# Side-chain replacements in a nanobody against a DUF469 domain-containing protein

The target was a DUF469 domain-containing protein from Betaproteobacteria.

Target sequence: MLTSLSARKLARLNRRQRKKRHVAEFQELGFALSVSFHTPLDEAARDAYFDALIGTVEGLGLAYGGGDTGGFVTVSGRGSVSPAQRDSLLAWLRGWPAVAEARAGDWQDAWYGWN

Starting nanobody, numbered sequentially along the chain: QVQLQESGGGLVMTGGSLRLSCAVSGRTSSIWAMAWFRQAPGKEREFVSGMNWGSGRSYSADSVKDRFTISRDKTKNTVYLQMNSLKPEDTAVYYCAAFVRGSGGYKPEPANAKYWGQGTQVTVSS

A model of the two together, with the target as the first chain:
């Protein structure tokens, strides 16, 4: 028997408990975002970038947290980030002149590391 | 640039409740999350409960997840920690922390918080 302790704990939860805890069929997903720049941004360029990033993220119905080169993206409301939302954000980032590379990590739990 | 002031700590009996408050002032526009941490004597500061400012999602440590609830009042710039069914092991200094865009990482660890309150003592007696 090689089941993890987490898997056994999940199997014991009823539907109401799974919904309250945001696990299994009620899990909500986001992703980690990584961004690199061609050269380090000065303060004015960084502020302009962040203002535009936050505006774009919010315009897609998403929320962003973290630093200027890496952070975490979730939907503003309930649910999971869609592949379309992720791809739109990446396309916008890749079109920003100062951005050398933008990458999304694997889907991760939006409720800060829920197991 | 951001000031955090905790209040609401005190002495309470096992099984009791307390509500901690964190008044947030200063340049709050860059805050993307707020969290409560606690530190018992001789132990390291540990995450208790946090809230993402943009999405409103919250996450609590396993030891408190069915007993403690983080919330906020946008009109008062105040974050709360409702602590129910308190146990002696909840005795600690509780700290409010702010996570700021462009400073630190996104995980709810002390090193990633930019601003800290002074802490408020919670003592749970048998």
């Amino acid at each position: 028997m090689l089941t993890s302790l987490s898997a056994r704990k999940l199997a014991r939860l009823n539907r109401r408990q799974r919904k309250k805890r945001h696990v299994a069929e009620f899990q909500e997903l986001g992703f980690a975002l990584s961004v690199s720049f061609h050269t380090p941004l000065d303060e004015a360029a960084r502020d302009a970038y962040f203002d535009a990033l936050i505006g774009t993220v919010e315009g897609l119905g998403l929320a962003y947290g973290g630093g200027d080169t890496g952070g975490f993206v979730t939907v503003s409301g309930r649910g999971s980030v869609s592949p379309a939302q992720r791809d739109s954000l990446l396309a916008w980032l890749r079109g920003w002149p100062a951005v050398a590379e933008a990458r999304a990590g694997d889907w991760q739990d939006a409720w800060y590391g829920w197991n | 640039q951001v000031q955090l002031q905790e209040s609401g700590g005190g002495l309470v009996m096992t099984g009791g409740s307390l509500r901690l408050s964190c008044a947030v002032s200063g340049r709050t526009s860059s805050i993307w999350a707020m969290a409560w941490f606690r530190q018992a004597p001789g132990k390291e500061r540990e995450f208790v409960s946090g809230m993402n400012w943009g999405s409103g999602r919250s996450y609590s440590a396993d030891s408190v997840k069915d007993r403690f609830t983080i919330s906020r009042d946008k009109t008062k710039n105040t974050v709360y920690l409702q602590m129910n069914s308190l146990k002696p092991e909840d005795t600690a200094v509780y700290y409010c922390a702010a996570f700021v865009r462009g400073s630190g990482g996104y995980k709810p660890e002390p090193a990633n918080a930019k601003y800290w309150g002074q802490g408020t003592q919670v003592t749970v007696s048998s």

All structures and binding outcomes were computational predictions, and none was measured.

## Y59R+Y106H

In the starting binder, Y59 of CDR2 rested against target Y112, and Y106 of CDR3 against target A32, G71 and F72. Replacing them with arginine and histidine was computed to be strongly unfavorable. The variant could not be placed reliably, perhaps because more polar side chains suited these largely nonpolar surfaces poorly.

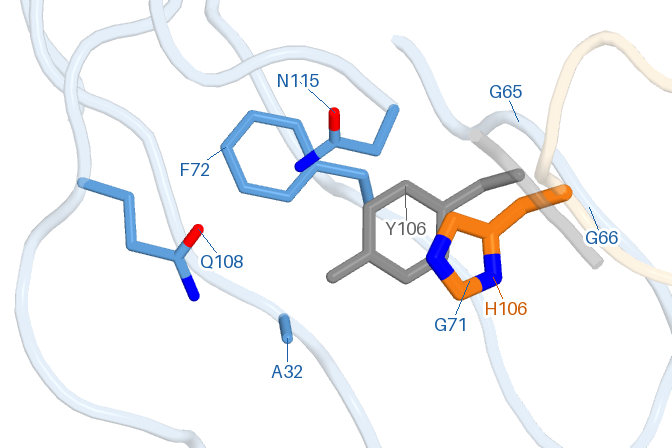
Y106H near target A32, G71 and F72, with the old side chain gray, the new one orange and target residues blue. In every panel, a dashed line is a polar contact in that particular model; the description keeps to bonds found in a majority of the models.

## S58V+R101Y+P108W

Binder S58 grazed target W111, R101 lay against target F50 and I54, and P108 had no steady partner. By the model, this variant was more likely to bind, and it became the running best.

Y101 kept both helix contacts and added target Y64, W108 reached target N115, and V58 remained peripheral. Binder Y59 traded target Y112 for hydrogen bonds to W114 and the A110 backbone, while binder Y106 also met W114. Binder G102 lost its backbone bond to target G66. Aromatic rings plausibly covered more hydrophobic surface, although no replacement could be credited alone.

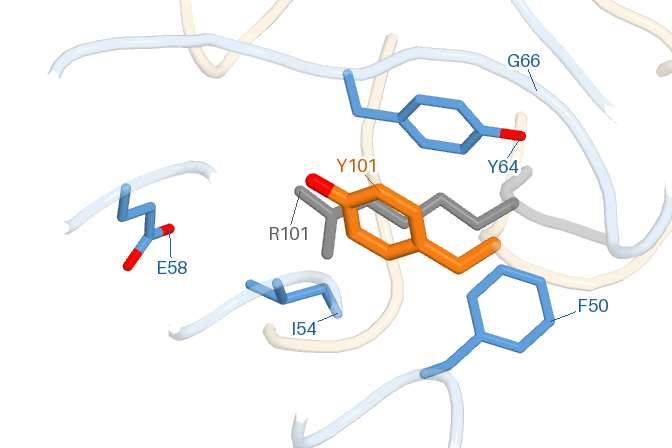
R101Y beside target F50, I54 and Y64.

## R57L+Y59L

Binder R57 formed a salt bridge with target E28, hydrogen-bonded to T74 and the backbone of V75, G77 and G79, and leaned on A110 and W111. Binder Y59 engaged target A110, W111 and W114. With leucine at both positions, predicted binding became far less likely. Only nonpolar contacts survived there, and binder W108 left target N115. Leucine cannot reproduce arginine's polar network, which probably explained much of the loss.

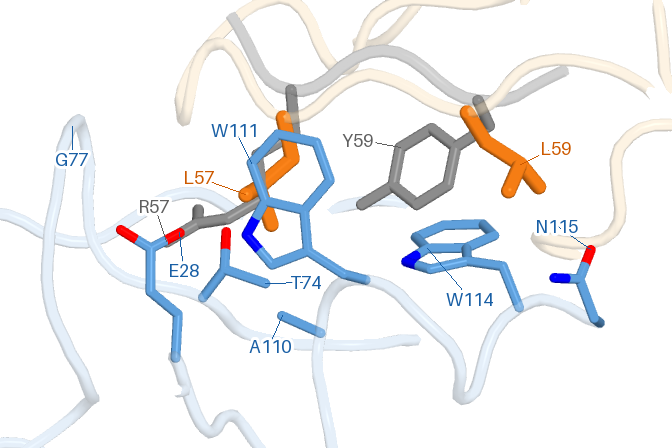
R57L+Y59L among target E28, T74, W111 and W114.

## I31T+V58S+G104F

Binder I31 had no lasting contact, V58 skimmed target W111, and G104 shared a backbone hydrogen bond with target G67. The combination was computed to be unfavorable. T31, S58 and F104 behaved like their predecessors, and binder Y106 and W108 even gained contacts with target G70 and W114, respectively. The contacts did not explain the decline.

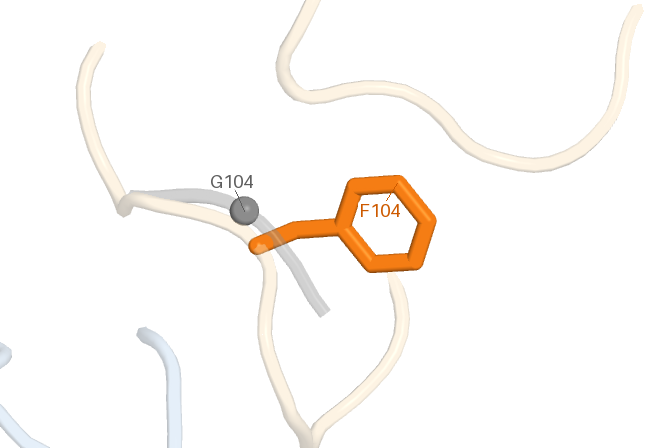
G104F, with no target residue close enough to be drawn.

## Y101R+W108L

Binder Y101 covered target F50, I54 and Y64, and W108 touched target N115. The model rated the variant much less likely to bind. R101 no longer reached Y64, L108 lay against target W114 instead of N115, and binder Y59 and Y106 lost interactions with W114. This suggested that at least one of the two aromatic side chains mattered.

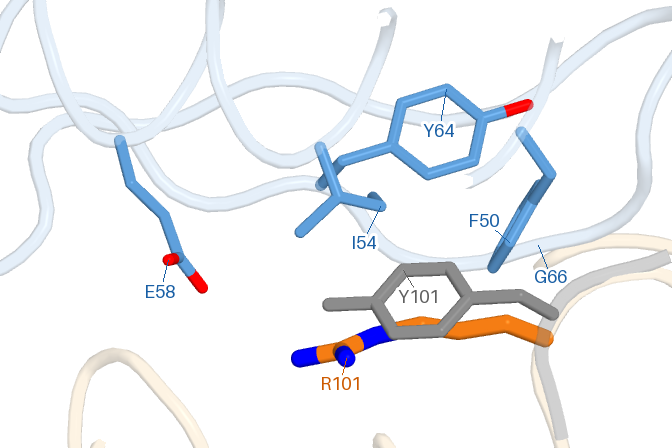
Y101R beside target F50, I54 and Y64.

## V100L+Y106L+K107Y

In CDR3, V100 brushed target G66, Y106 lay over target G71, F72 and W114, and K107 had no regular partner. These replacements were computed to be highly unfavorable, and no dependable binding geometry emerged. Leucine may have fitted the exposed glycine and neighboring rings less well than a flat tyrosine.

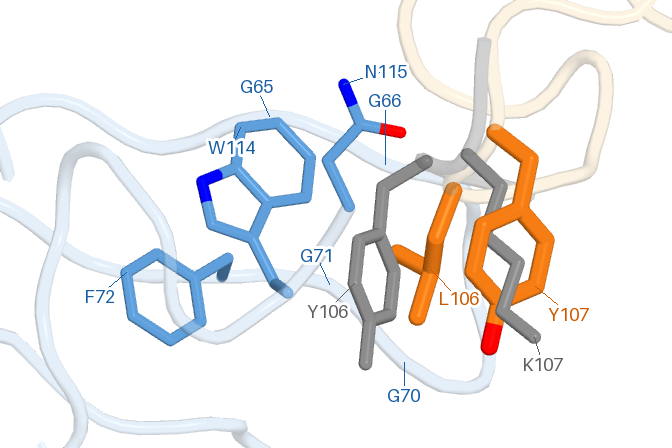
Y106L+K107Y near target G71, F72, W114 and N115.

## V58I+G102W

Binder V58 sat at the edge of target W111, while G102 lightly touched target R46, F50 and G66–D68. Binding was far less likely by the model, which found no convincing arrangement. Isoleucine was a modest change, so crowding by tryptophan where glycine approached the target loop seemed the likelier cause.

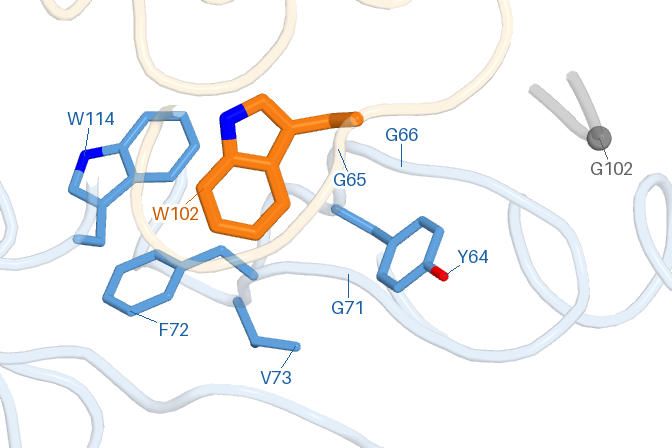
G102W, superposed on the earlier design's pose, near target Y64, G66 and F72.

## R57M+W108Q

Binder R57 held the polar network around target E28, and W108 rested on target N115. The computed effect was strongly unfavorable, leaving the pose uncertain. Methionine is long and flexible but lacks arginine's charge and hydrogen-bond donors, and losing the tryptophan may have added to the cost.

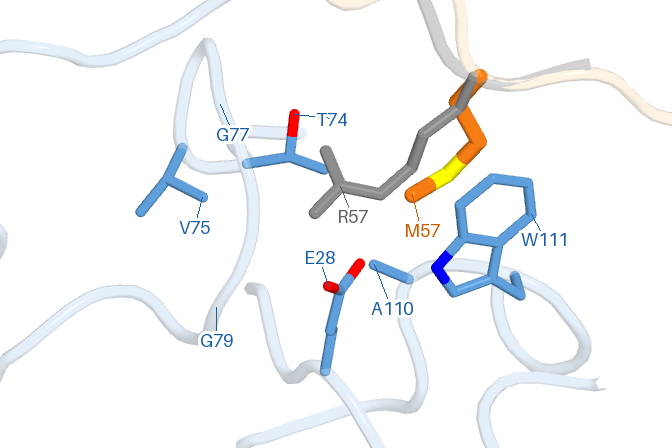
R57M, superposed on the earlier design's pose, near target E28, T74 and W111.

## N52K+Y101G+G105F

Binder N52 lay loosely by target A63 and G65, Y101 occupied the patch at target F50, and G105 grazed target G66. This variant was predicted to be much less likely to bind and had no trustworthy pose. Removing the ring at 101 presumably uncovered the patch, while either enlarged residue could have crowded the target.

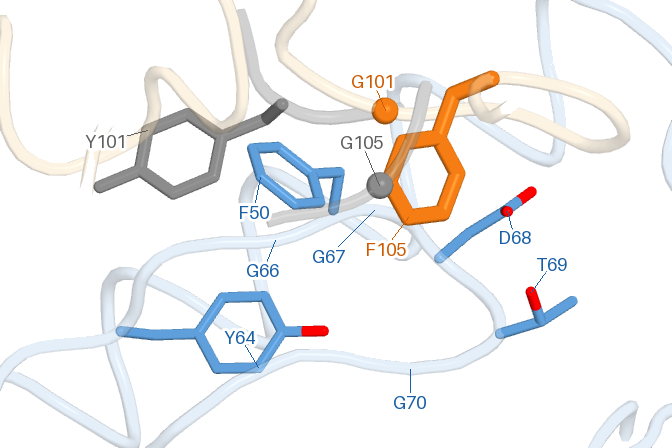
Y101G+G105F near target F50, Y64 and G66–G70.

## R57K+G102N

Binder R57 linked target E28 to nearby backbone groups, and G102 bordered target G66–D68. The pair was computed to be very unfavorable, with no well-defined complex. Lysine kept the charge but lacked the branched guanidinium group that can bridge several acceptors. Asparagine at 102 could equally have disturbed the fit.

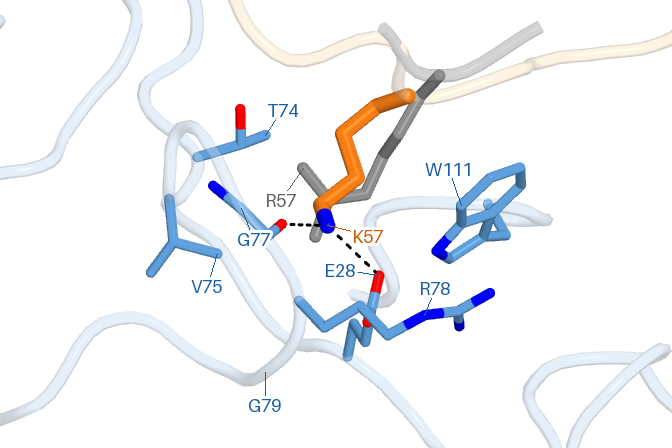
R57K near target E28, T74, G77 and G79.

## W32Y+G54S+V58T

Binder W32 of CDR1 lay across target G65 and G66, G54 was marginally in touch with target A63 and S76, and V58 with target W111. The modelled likelihood of binding fell sharply. All three new residues kept those contacts, although binder Y59 lost its hydrogen bond to target W114. So small a difference did not account for the size of the drop.

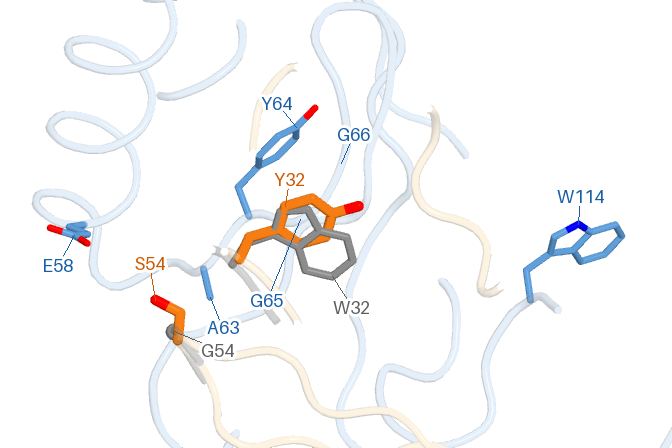
W32Y+G54S near target A63, G65 and G66.

## G54N+Y59F

Binder G54 skirted target A63 and S76. Y59 touched target W111 and W114, hydrogen-bonding to W114 and the A110 backbone. The pair was computed to be favorable and was carried into the running best.

N54 remained peripheral, while F59 settled against target Y112 and N115. Binder N52 gained contact with target W114, and the backbone of binder S55 bonded to target R78, although binder R57 now lay near that like charge. The tyrosine hydroxyl was apparently dispensable, and CDR2 may have found a better seat.

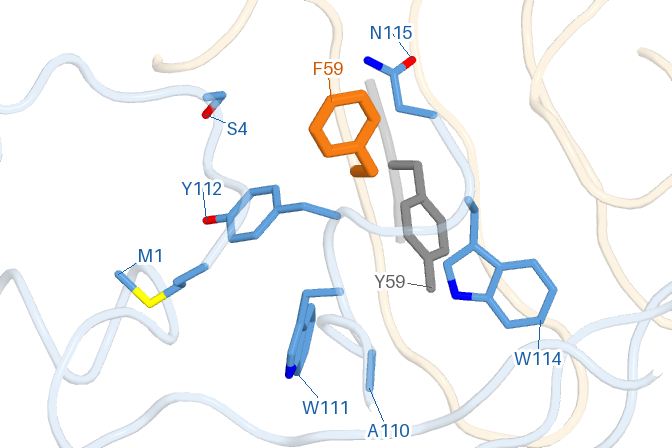
Y59F near target Y112, W114 and N115.

## G104N+K107L

Binder G104 bonded to target G67 through its backbone, and K107 now lay along target N115, hydrogen-bonding to its backbone. By the model, the variant was less likely to bind. N104 made no stable contact, and L107 touched target W114 and N115 without the hydrogen bond. The added nonpolar contact seemingly failed to repay the lost polar ones.

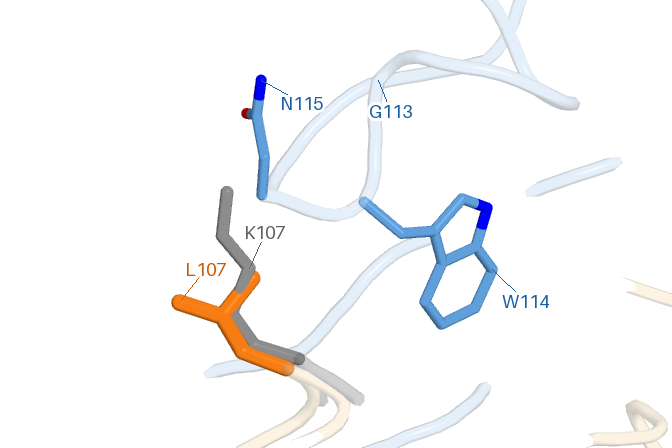
K107L beside target G113, W114 and N115.

## N54L+Y101M+G102N

Binder N54 was just within reach of target A63 and S76, and Y101 covered target F50, I54 and Y64. The G102 backbone now bonded to target R46 and G66. The replacements were computed to be strongly unfavorable, and the binder's placement became unreliable. Losing the ring at 101 or glycine's compactness at 102 could each have been responsible.

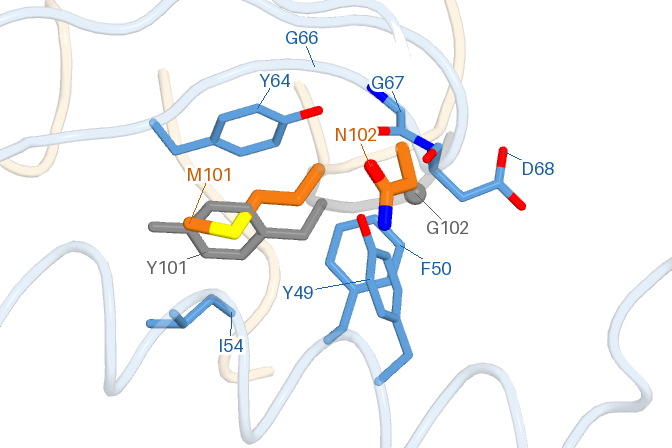
Y101M+G102N, superposed on the earlier design's pose, near target F50, I54 and G66.

## Y101R+G102Y+Y106S

Binder Y101 and Y106 covered the patches around target F50 and F72, respectively, and G102 bonded to target R46 and G66. The model made binding far less likely and settled on no credible pose. Moving a tyrosine to 102 apparently could not compensate for removing both rings, and may itself have caused crowding.

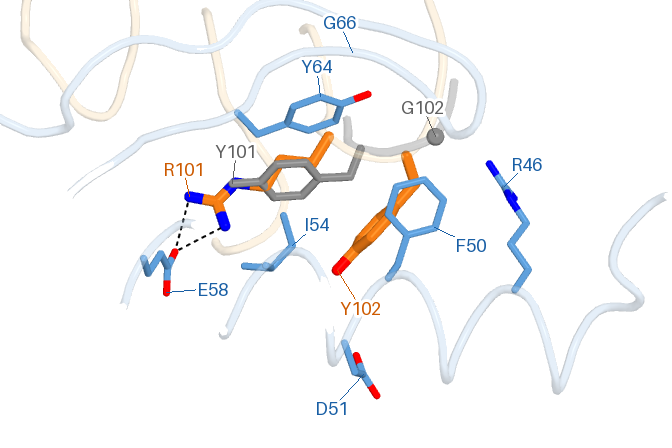
Y101R+G102Y near target R46, F50, I54 and Y64.

## I31T+G104F

Binder I31 still lacked a steady partner, and G104 retained its backbone bond to target G67. This pair was computed to be favorable and became the running best.

T31 remained without stable contact, and F104 kept the G67 bond. Binder W32 and Y101 gained hydrogen bonds to the backbone of target G66 and Y64, respectively, and binder G102 switched its backbone bond from target G66 to D68. The benefit thus seemed indirect, perhaps through loop shape. The same replacements had fared worse alongside V58S and before G54N+Y59F, so either difference could explain the reversal.

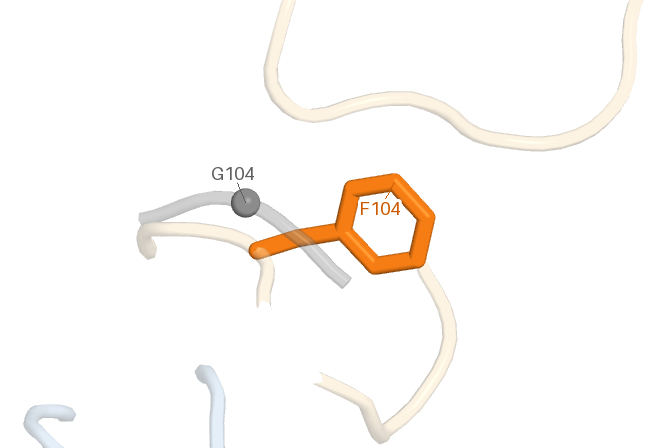
G104F, with no target residue near enough to appear.

## The final design

The best design overall carried I31T+G54N+S58V+Y59F+R101Y+G104F+P108W. By the model, it was far more likely to bind than the starting nanobody, and its interface was confidently predicted.

Final sequence: QVQLQESGGGLVMTGGSLRLSCAVSGRTSSTWAMAWFRQAPGKEREFVSGMNWNSGRVFSADSVKDRFTISRDKTKNTVYLQMNSLKPEDTAVYYCAAFVYGSFGYKWEPANAKYWGQGTQVTVSS

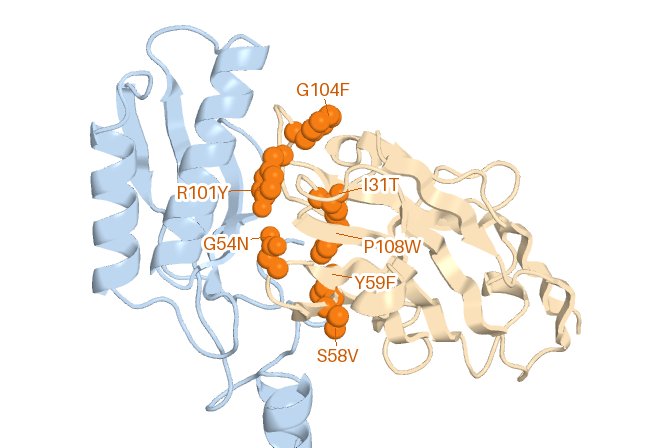
The final complex, with the target pale blue, the binder pale orange and side chains that differ from the start as orange spheres.

## What the target wants from a binder

The predictions favored arginine at binder position 57, pairing with target E28 and bonding to T74 and the nearby backbone. They favored aromatic side chains around it: Y101 against target F50, I54 and Y64; Y106 over G71, F72 and W114; W32 across G65 and G66; F59 by Y112 and N115; and W108 against W114.

Backbone bonding to the target's G66–D68 loop also featured, with glycine retained at binder 102 and phenylalanine accepted at 104 in the final context. Binder K107 supplied a hydrogen bond to the target's terminal N115.

The predictions argued against replacing binder R57, even with lysine, enlarging G102, or exchanging the interface aromatics for aliphatic or more polar non-matching side chains such as serine, histidine or arginine. Because every variant combined replacements, these preferences remained inferences rather than isolated effects.